Interviewer: The target is a TOBE domain-containing protein from Nocardioides sp.: GDRVAVMSAGELQQVATPLELYRRPANLFVAGFIGSPQMNLIEAKPVGGQATIGDYQVPADATALGRASGTVTVGVRPEAWRLAGPAEGGLPVRVTVVEELGSDSYVYGTCDVEGTPSTIIVRVSAKDQVGKGETIHVTTDASEVHVFDTTSGLRLSE

The starting design is an 89-residue minibinder: DDDDDDDEDPDEPFTLSRRYLVNENRKSGAYAAAVIKPNRFADSWVLWSGIRYADGDSDIWIIDFPTKAEAKAQKKKFKAYAREELAKQ

The predicted pose of the binder on its target:
């Protein structure tokens, strides 16, 4: 099978198959380079056992959040987001580009991280008919959220 | 020596393919590929390199460097290593 070695600053970061690196990147460096489109990596504040992005509380493992030395970076793959219902809340995303691929589309947009726009990529069904210039709301499940320590870059979640 | 232009699009993921071919063994179909990309998350450069062996297995190396020049130097070393490995295929 295929083997991938990821190195930084002369140190080995991870050795795994492409699927293992995709599913469980060991740090932010690996997470940022593995997957197409790339994992969404968004800074969040761990407050009271929860992580927040603006007004959105990310459903993340509280034990992982408790290991953080400061801020965390949450990782969510484009396919792990789902459209939130009208009363469900979610992370607001202003759509800038929609790339249609047949039954699926990739939505490229921005979300607000304390006044600074952050890029976000979401995979939706073509049936959702998401359009450029719309604001959609997305949410996810705790099992789909990767948690990294922003300072060390190391993975905190299982 | 005869380097092609490197792909500097930081958002395009690396997939081991003949797109960035640096050497091959035409008898077996084994090949090596490499590309240097800027690091999306830091002021640094990443060498993506790999060998597809005759049996269909692959080894891939992703190495971060502070400068593009260092990444280019490692790409040269990889080309020499790959030449030797592909000759065995």
């Amino acid at each position: 099978g295929d083997r991938v070695a990821v190195m930084s600053a002369g140190e080995l970061q991870q050795v795994a198959t492409p699927l293992e690196l995709y599913r469980r990147p060991a740090n932010l460096f690996v997470a940022g380079f593995i997957g197409s489109p790339q994992m969404n990596l968004i800074e969040a504040k761990p407050v009271g056992g929860q992580a927040t992005i603006g007004d959105y509380q990310v459903p993340a493992d509280a034990t992982a959040l408790g290991r953080a030395s400061g801020t965390v970076t949450v990782g969510v793959r484009p396919e792990a987001w789902r459209l939130a219902g009208p009363a469900e809340g979610g992370l607001p995303v202003r759509v800038t580009v929609v790339e249609e691929l047949g039954s699926d589309s990739y939505v490229y947009g921005t979300c607000d991280v304390e006044g600074t726009p952050s890029t976000i990529i979401v995979r939706v069904s073509a049936k959702d008919q998401v359009g450029k210039g719309e604001t959609i709301h997305v949410t996810t499940d705790a099992s789909e959220v990767h948690v990294f320590d922003t300072t060390s870059g190391l993975r905190l979640s299982e | 020596d005869d380097d092609d232009d490197d792909d500097e699009d930081p958002d395009e993921p690396f997939t081991l393919s003949r797109r960035y071919l640096v050497n091959e063994n035409r008898k077996s179909g084994a090949y090596a590929a490499a590309v240097i990309k800027p690091n999306r998350f830091a002021d640094s450069w990443v060498l993506w390199s790999g060998i597809r062996y005759a049996d269909g297995d692959s080894d891939i190396w992703i190495i971060d460097f502070p400068t593009k020049a260092e990444a280019k130097a490692q790409k040269k070393k990889f080309k020499a290593y790959a030449r030797e490995e592909l000759a065995k295929q």

Where do they meet?

Designer: The binder's fourth strand pairs with the target's N-terminal strand through backbone hydrogen bonds to Arg3, Ala5 and Met7. Its third strand covers the target's helical Phe29 and Phe33, while its loops reach target Ser36, Gln38 and Leu41. Every structure and outcome here is computed, not measured.

Interviewer: How would you describe the impact on binding of the binder substitutions Trp48Ile + Ser58Arg + Ile62Arg?

Designer: Negative, by prediction, and no reliable pose emerges. Ile62 originally rests on target Val4 and Val6, and Trp48 on target Phe33. A charge in that greasy patch may be costly, but the substitutions cannot be separated.

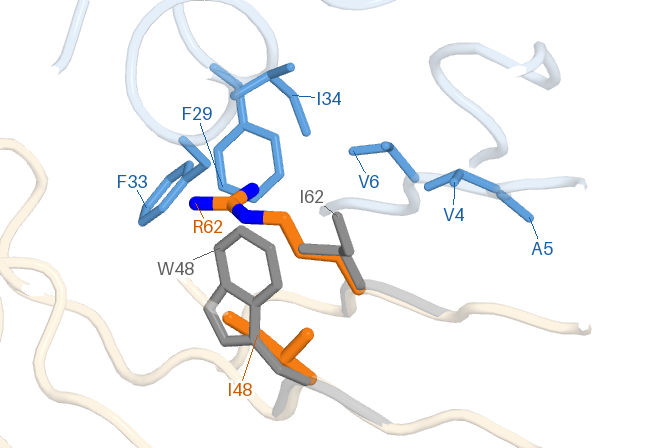
Ile62Arg and Trp48Ile are overlaid on the earlier pose near target Val4, Val6 and Phe33, with old side chains gray, new ones orange and the target blue. These views use one predicted model apiece and draw its polar contacts as dashes; the discussion ignores those that don't recur across predictions.

Interviewer: After Asp59Ser + Ile60Val + Ile62Lys + Ile63Asp, does it bind more or less avidly?

Designer: Less avidly, the prediction suggests, with its placement uncertain. The original isoleucines touch target Val4, Val6 and Met7, so shrinking one and charging the others plausibly spoils a nonpolar fit. The starting design stays.

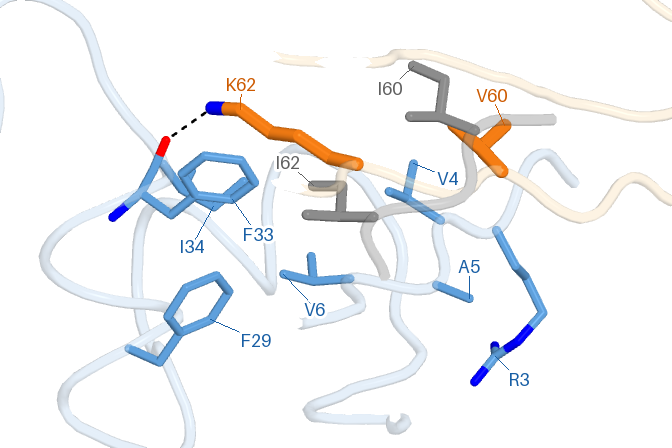
Ile62Lys and Ile60Val appear with target Val4, Val6 and Phe33.

Interviewer: Is the effect of Phe41Leu on affinity positive, negative, or null?

Designer: Positive, as modelled, making this the running best. The loop residue keeps touching the target's own Leu41 and trades target Gly32 for Leu28, while binder Phe14 gains target Ile34. A branched aliphatic group may fit here better than a flat ring.

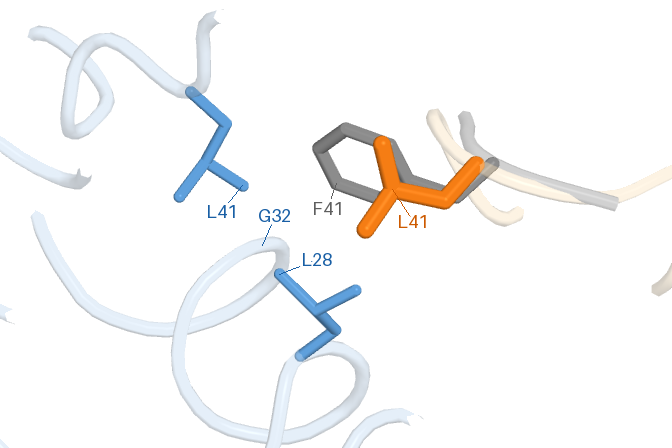
Phe41Leu is shown with target Leu28, Gly32 and Leu41.

Interviewer: What impact does Ile60Met have?

Designer: Most likely positive, by prediction, and it is kept. Both residues make backbone bonds to target Arg3 and Ala5 and lie against Val4. Flexible methionine may settle more comfortably, but the contacts don't explain the gain.

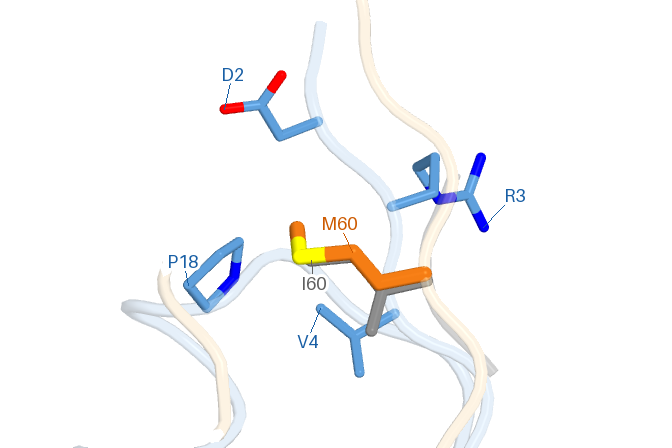
Ile60Met appears with target Arg3, Val4 and Pro18.

Interviewer: Is binding more or less avid after Asp64Tyr?

Designer: Far less avid, as computed, with no dependable pose. Asp64 hydrogen-bonds to target Ser8 and leans on Phe29. A bulky ring probably cannot reproduce that polar contact at the end of the strand.

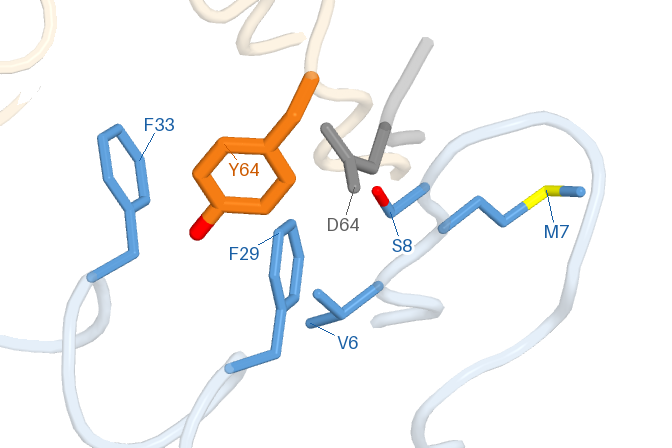
Asp64Tyr is drawn with target Met7, Ser8 and Phe29.

Interviewer: Is the effect of Pro13Tyr + Ile62Phe + Asp64Met positive, negative, or null?

Designer: Negative, in the prediction. Position 13 moves from target Phe33 to Ser36, and position 62 trades target Val4 and Phe33 for Ile34. Met64 keeps its backbone pairing but loses the bond to target Ser8. Any of these could contribute.

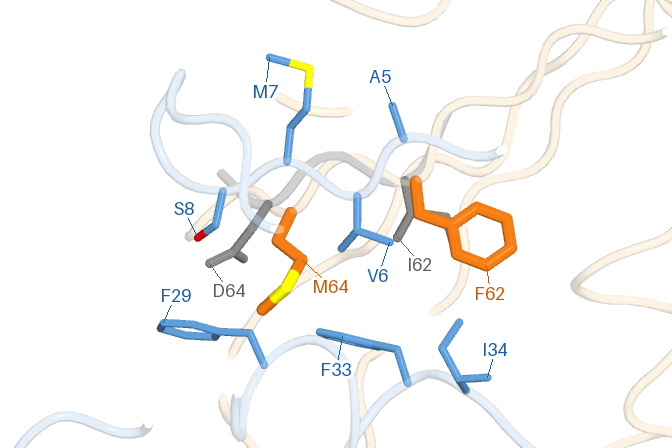
Ile62Phe and Asp64Met appear with target Val6, Ser8, Phe29 and Ile34.

Interviewer: How would you describe the impact of Val46Ala?

Designer: Negative, the modelling suggests. Valine on the third strand spans target Phe29 and Phe33, whereas alanine reaches only Phe33. Binder Asp64 also loses its bond to target Ser8, so valine's bulk may support the neighbouring strand.

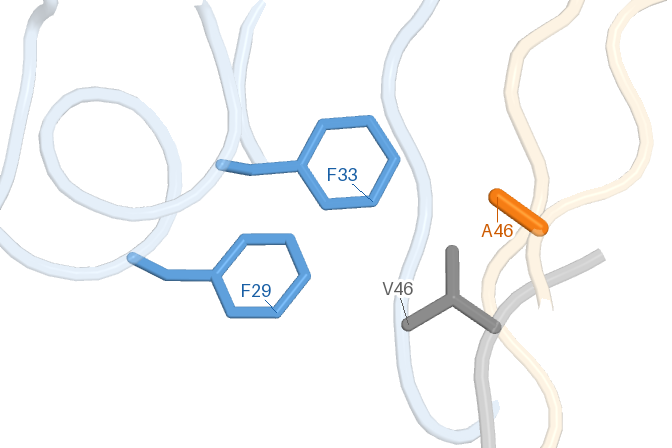
Val46Ala is shown with target Phe29 and Phe33.

Interviewer: After Arg40Ile, does it bind more or less avidly?

Designer: Less avidly, as predicted. Arginine lies against target Gln38, while isoleucine finds no lasting partner, and binder Leu41 loses target Leu41. Binder Ser58 gains a hydrogen bond to target Asp2, but the long, polar arginine seems to matter more.

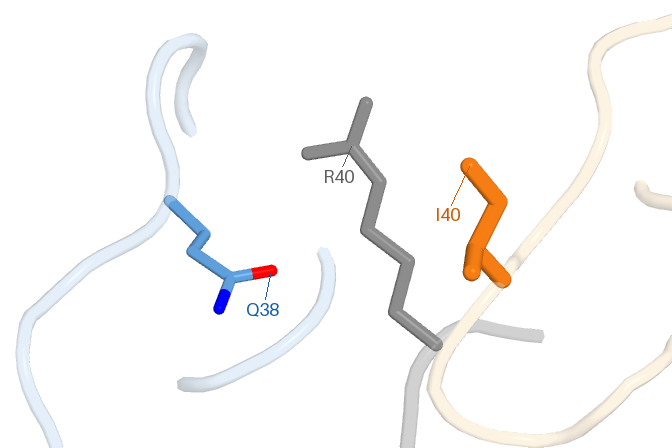
Arg40Ile appears with target Gln38.

Interviewer: Is Glu12Phe + Trp48Phe + Asp64Glu positive, negative, or null for affinity?

Designer: Positive, as computed, and all three join the running best. Phe48 still meets target Phe33, and Glu64 preserves aspartate's contacts, including the bond to target Ser8. Position 12 goes from grazing target Ser36 to having no stable partner. These contacts don't reveal which substitution helps.

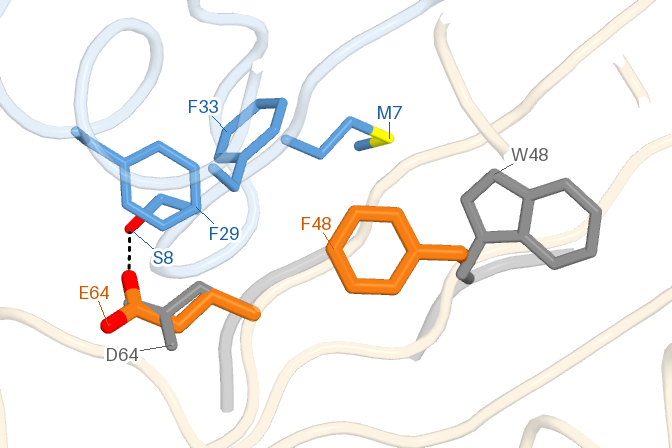
Asp64Glu and Trp48Phe are drawn with target Ser8, Phe29 and Phe33.

Interviewer: What is the impact of Pro10Ile + Phe14Tyr + Arg40Glu + Met60Gln?

Designer: Negative, by prediction. Ile10 reaches target Leu19 and Tyr22, but position 14 leaves target Pro18 and Tyr22, and Gln60 merely keeps methionine's contacts. Glu40 loses target Gln38, Met39 and Leu41, and binder Leu41 loses its packing too. Disturbing that loop is one plausible cause.

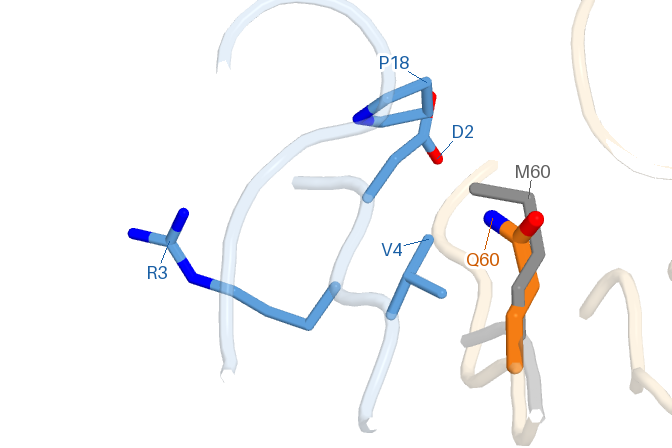
Met60Gln appears with target Arg3, Val4 and Pro18.

Interviewer: After Asp7Trp + Val46Tyr + Glu64Tyr, is binding more or less avid?

Designer: Less avid, as modelled. Trp7 finds no firm contact. Both tyrosines touch target Phe33, but the bond to target Ser8 disappears, and binder Arg40 releases target Gln38 and Met39. The added rings may crowd the site.

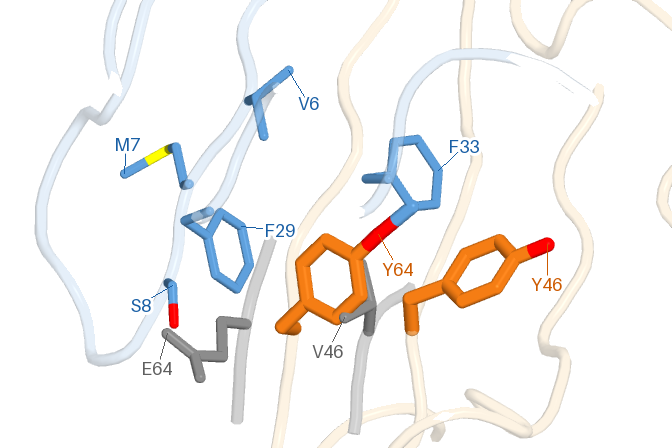
Glu64Tyr and Val46Tyr are shown with target Ser8, Phe29 and Phe33.

Interviewer: Is the effect of Phe14Leu positive, negative, or null?

Designer: About null, in the prediction, so Phe14 stays. Leucine retains target Pro18 and exchanges Tyr22 for Ile34, apparently an even trade of nonpolar contacts.

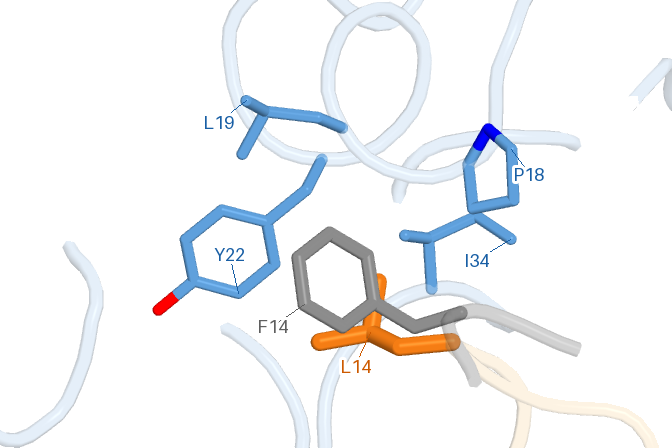
Phe14Leu appears with target Pro18, Tyr22 and Ile34.

Interviewer: How would you describe the impact of Pro10Ser + Asp11Glu + Phe48Tyr + Met60Tyr?

Designer: Negative, the prediction suggests. Positions 10 and 11 remain peripheral, the tyrosines keep their predecessors' partners, and binder Ser58 stops resting on target Asp2. So little changes that the cause is unclear.

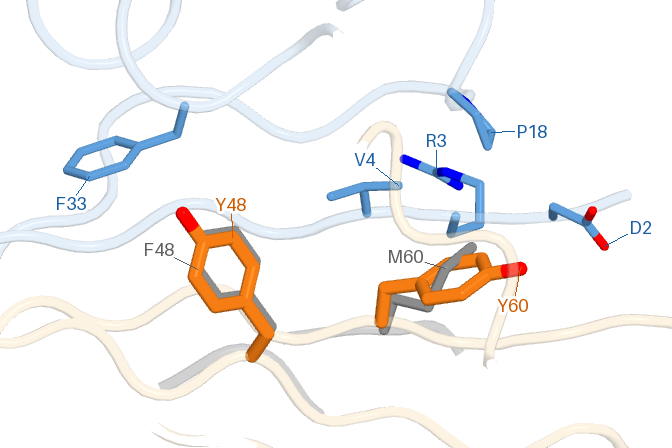
Met60Tyr and Phe48Tyr are drawn with target Val4, Pro18 and Phe33.

Interviewer: With Phe14Tyr alone, does it bind more or less avidly?

Designer: More avidly, as computed, and it is carried forward. Position 14 gives up target Pro18 and Tyr22, and binder Ile62 loses target Val6, but binder Phe12 now settles onto target Val4, Pro18 and Leu21. The benefit may be indirect, through a rearranged loop. Its earlier appearance in a losing group shows how companions can mask a useful substitution.

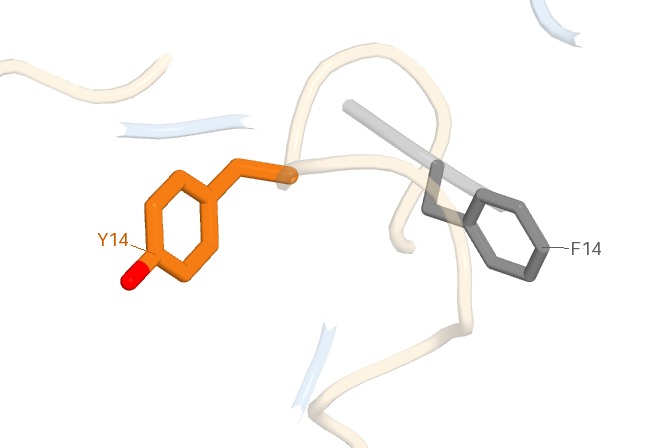
Phe14Tyr is shown with the old binder overlaid on the new pose and no target residue near enough to draw.

Interviewer: Is Leu41Arg + Phe48Tyr + Met60Ile + Glu64Asp positive, negative, or null?

Designer: Strongly negative, by prediction, and the binder shifts. Arg41 trades target Leu28 and Gly32 for Gln38 and Met39, Tyr48 only grazes target Phe33, and Asp64 lacks the bond to target Ser8. Ile60 keeps its pairing, but binder Phe12 loses its new contacts. With several earlier changes undone together, none takes sole blame.

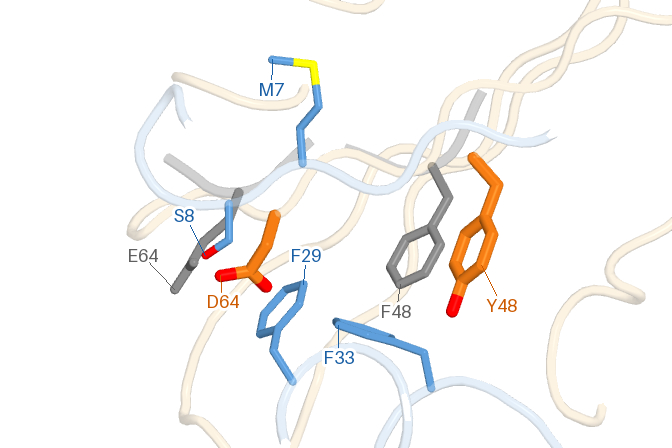
Glu64Asp and Phe48Tyr appear with target Ser8, Phe29 and Phe33.

Interviewer: What impact does Phe12Ser have?

Designer: Negative, as modelled. The ring covers target Val4, Pro18, Leu21 and Ile34, whereas serine just brushes target Ser36. This suggests that the patch needs hydrophobic bulk that a small polar residue cannot supply.

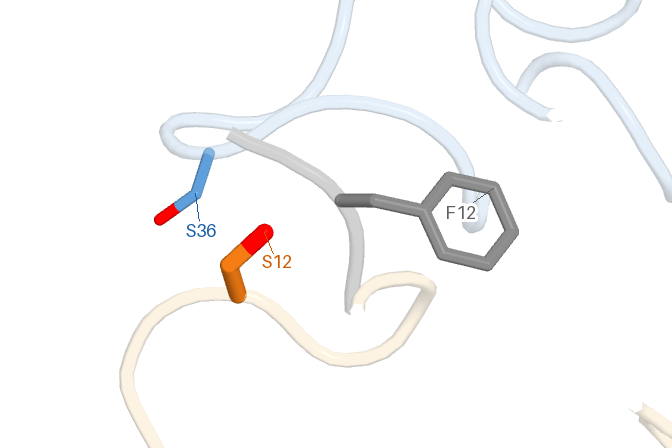
Phe12Ser is shown near target Ser36, with the old binder overlaid on the new pose.

Interviewer: After Val22Ile + Asn23His + Ala42Asn + Trp61Phe, is binding more or less avid?

Designer: More avid, the prediction says, giving a new running best. Positions 22, 23 and 42 have no persistent target contact before or after, and either ring at 61 only skims target Ala5. Binder Arg40 gains target Leu41 while binder Leu41 loses target Gly32, which hardly explains the improvement.

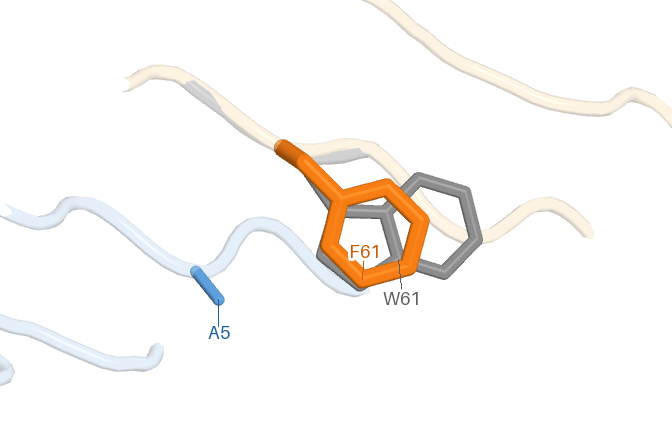
Trp61Phe appears with target Ala5.

Interviewer: Is the effect of Glu64Ile on affinity positive, negative, or null?

Designer: Strongly negative, as computed. Isoleucine keeps the backbone bond to target Met7, but loses the hydrogen bond to Ser8 and swaps Phe29 for Phe33. Binder Phe12 also leaves target Pro18 and Ile34. Backbone pairing and nonpolar packing seem insufficient at this position.

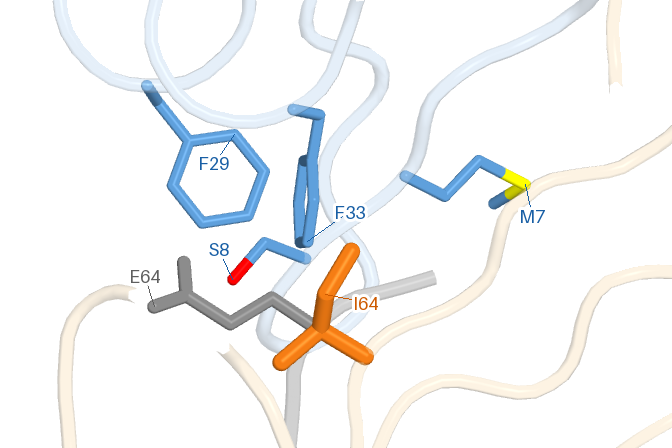
Glu64Ile is drawn with target Met7, Ser8, Phe29 and Phe33.

Interviewer: Which design is best overall?

Designer: The one carrying Glu12Phe + Phe14Tyr + Val22Ile + Asn23His + Phe41Leu + Ala42Asn + Trp48Phe + Ile60Met + Trp61Phe + Asp64Glu, predicted to bind far better than the start. Its sequence is: DDDDDDDEDPDFPYTLSRRYLIHENRKSGAYAAAVIKPNRLNDSWVLFSGIRYADGDSDMFIIEFPTKAEAKAQKKKFKAYAREELAKQ

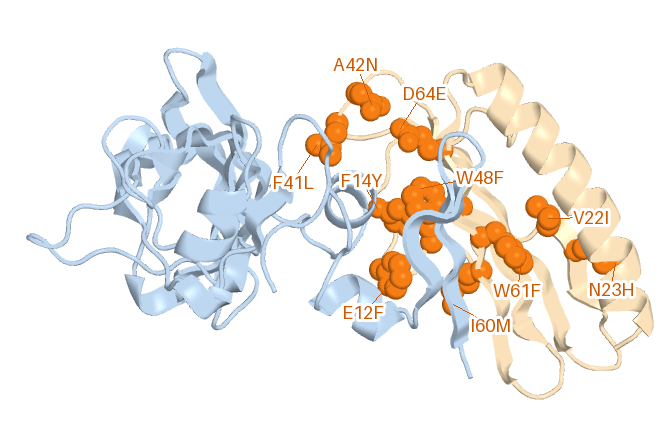
The whole final complex shows the target in pale blue and the binder in pale orange, with side chains that differ from the start as orange spheres.

Interviewer: What does this target want from a binder?

Designer: The predictions favor a strand, binder positions 58 to 64, paired with the target's N-terminal strand. It does best with methionine at 60 and isoleucine at 62 against target Val4, and an acid at 64 that hydrogen-bonds to target Ser8. At its other end, binder Ser58 and neighbouring Arg52 meet target Asp2.

Alongside, they favor binder Val46 and Phe48 over target Phe29 and Phe33. In the loops, they favor Arg40 reaching target Gln38 and Met39, Leu41 on target Leu28 and Leu41, and Phe12 on target Pro18 and Ile34, apparently helped by binder Tyr14.

They disfavor aromatic or nonpolar residues at 64, shrinking 12 or 46, and replacing Arg40. Charge at 62 and tyrosine at 48 also look best avoided, though that evidence comes only from combined substitutions.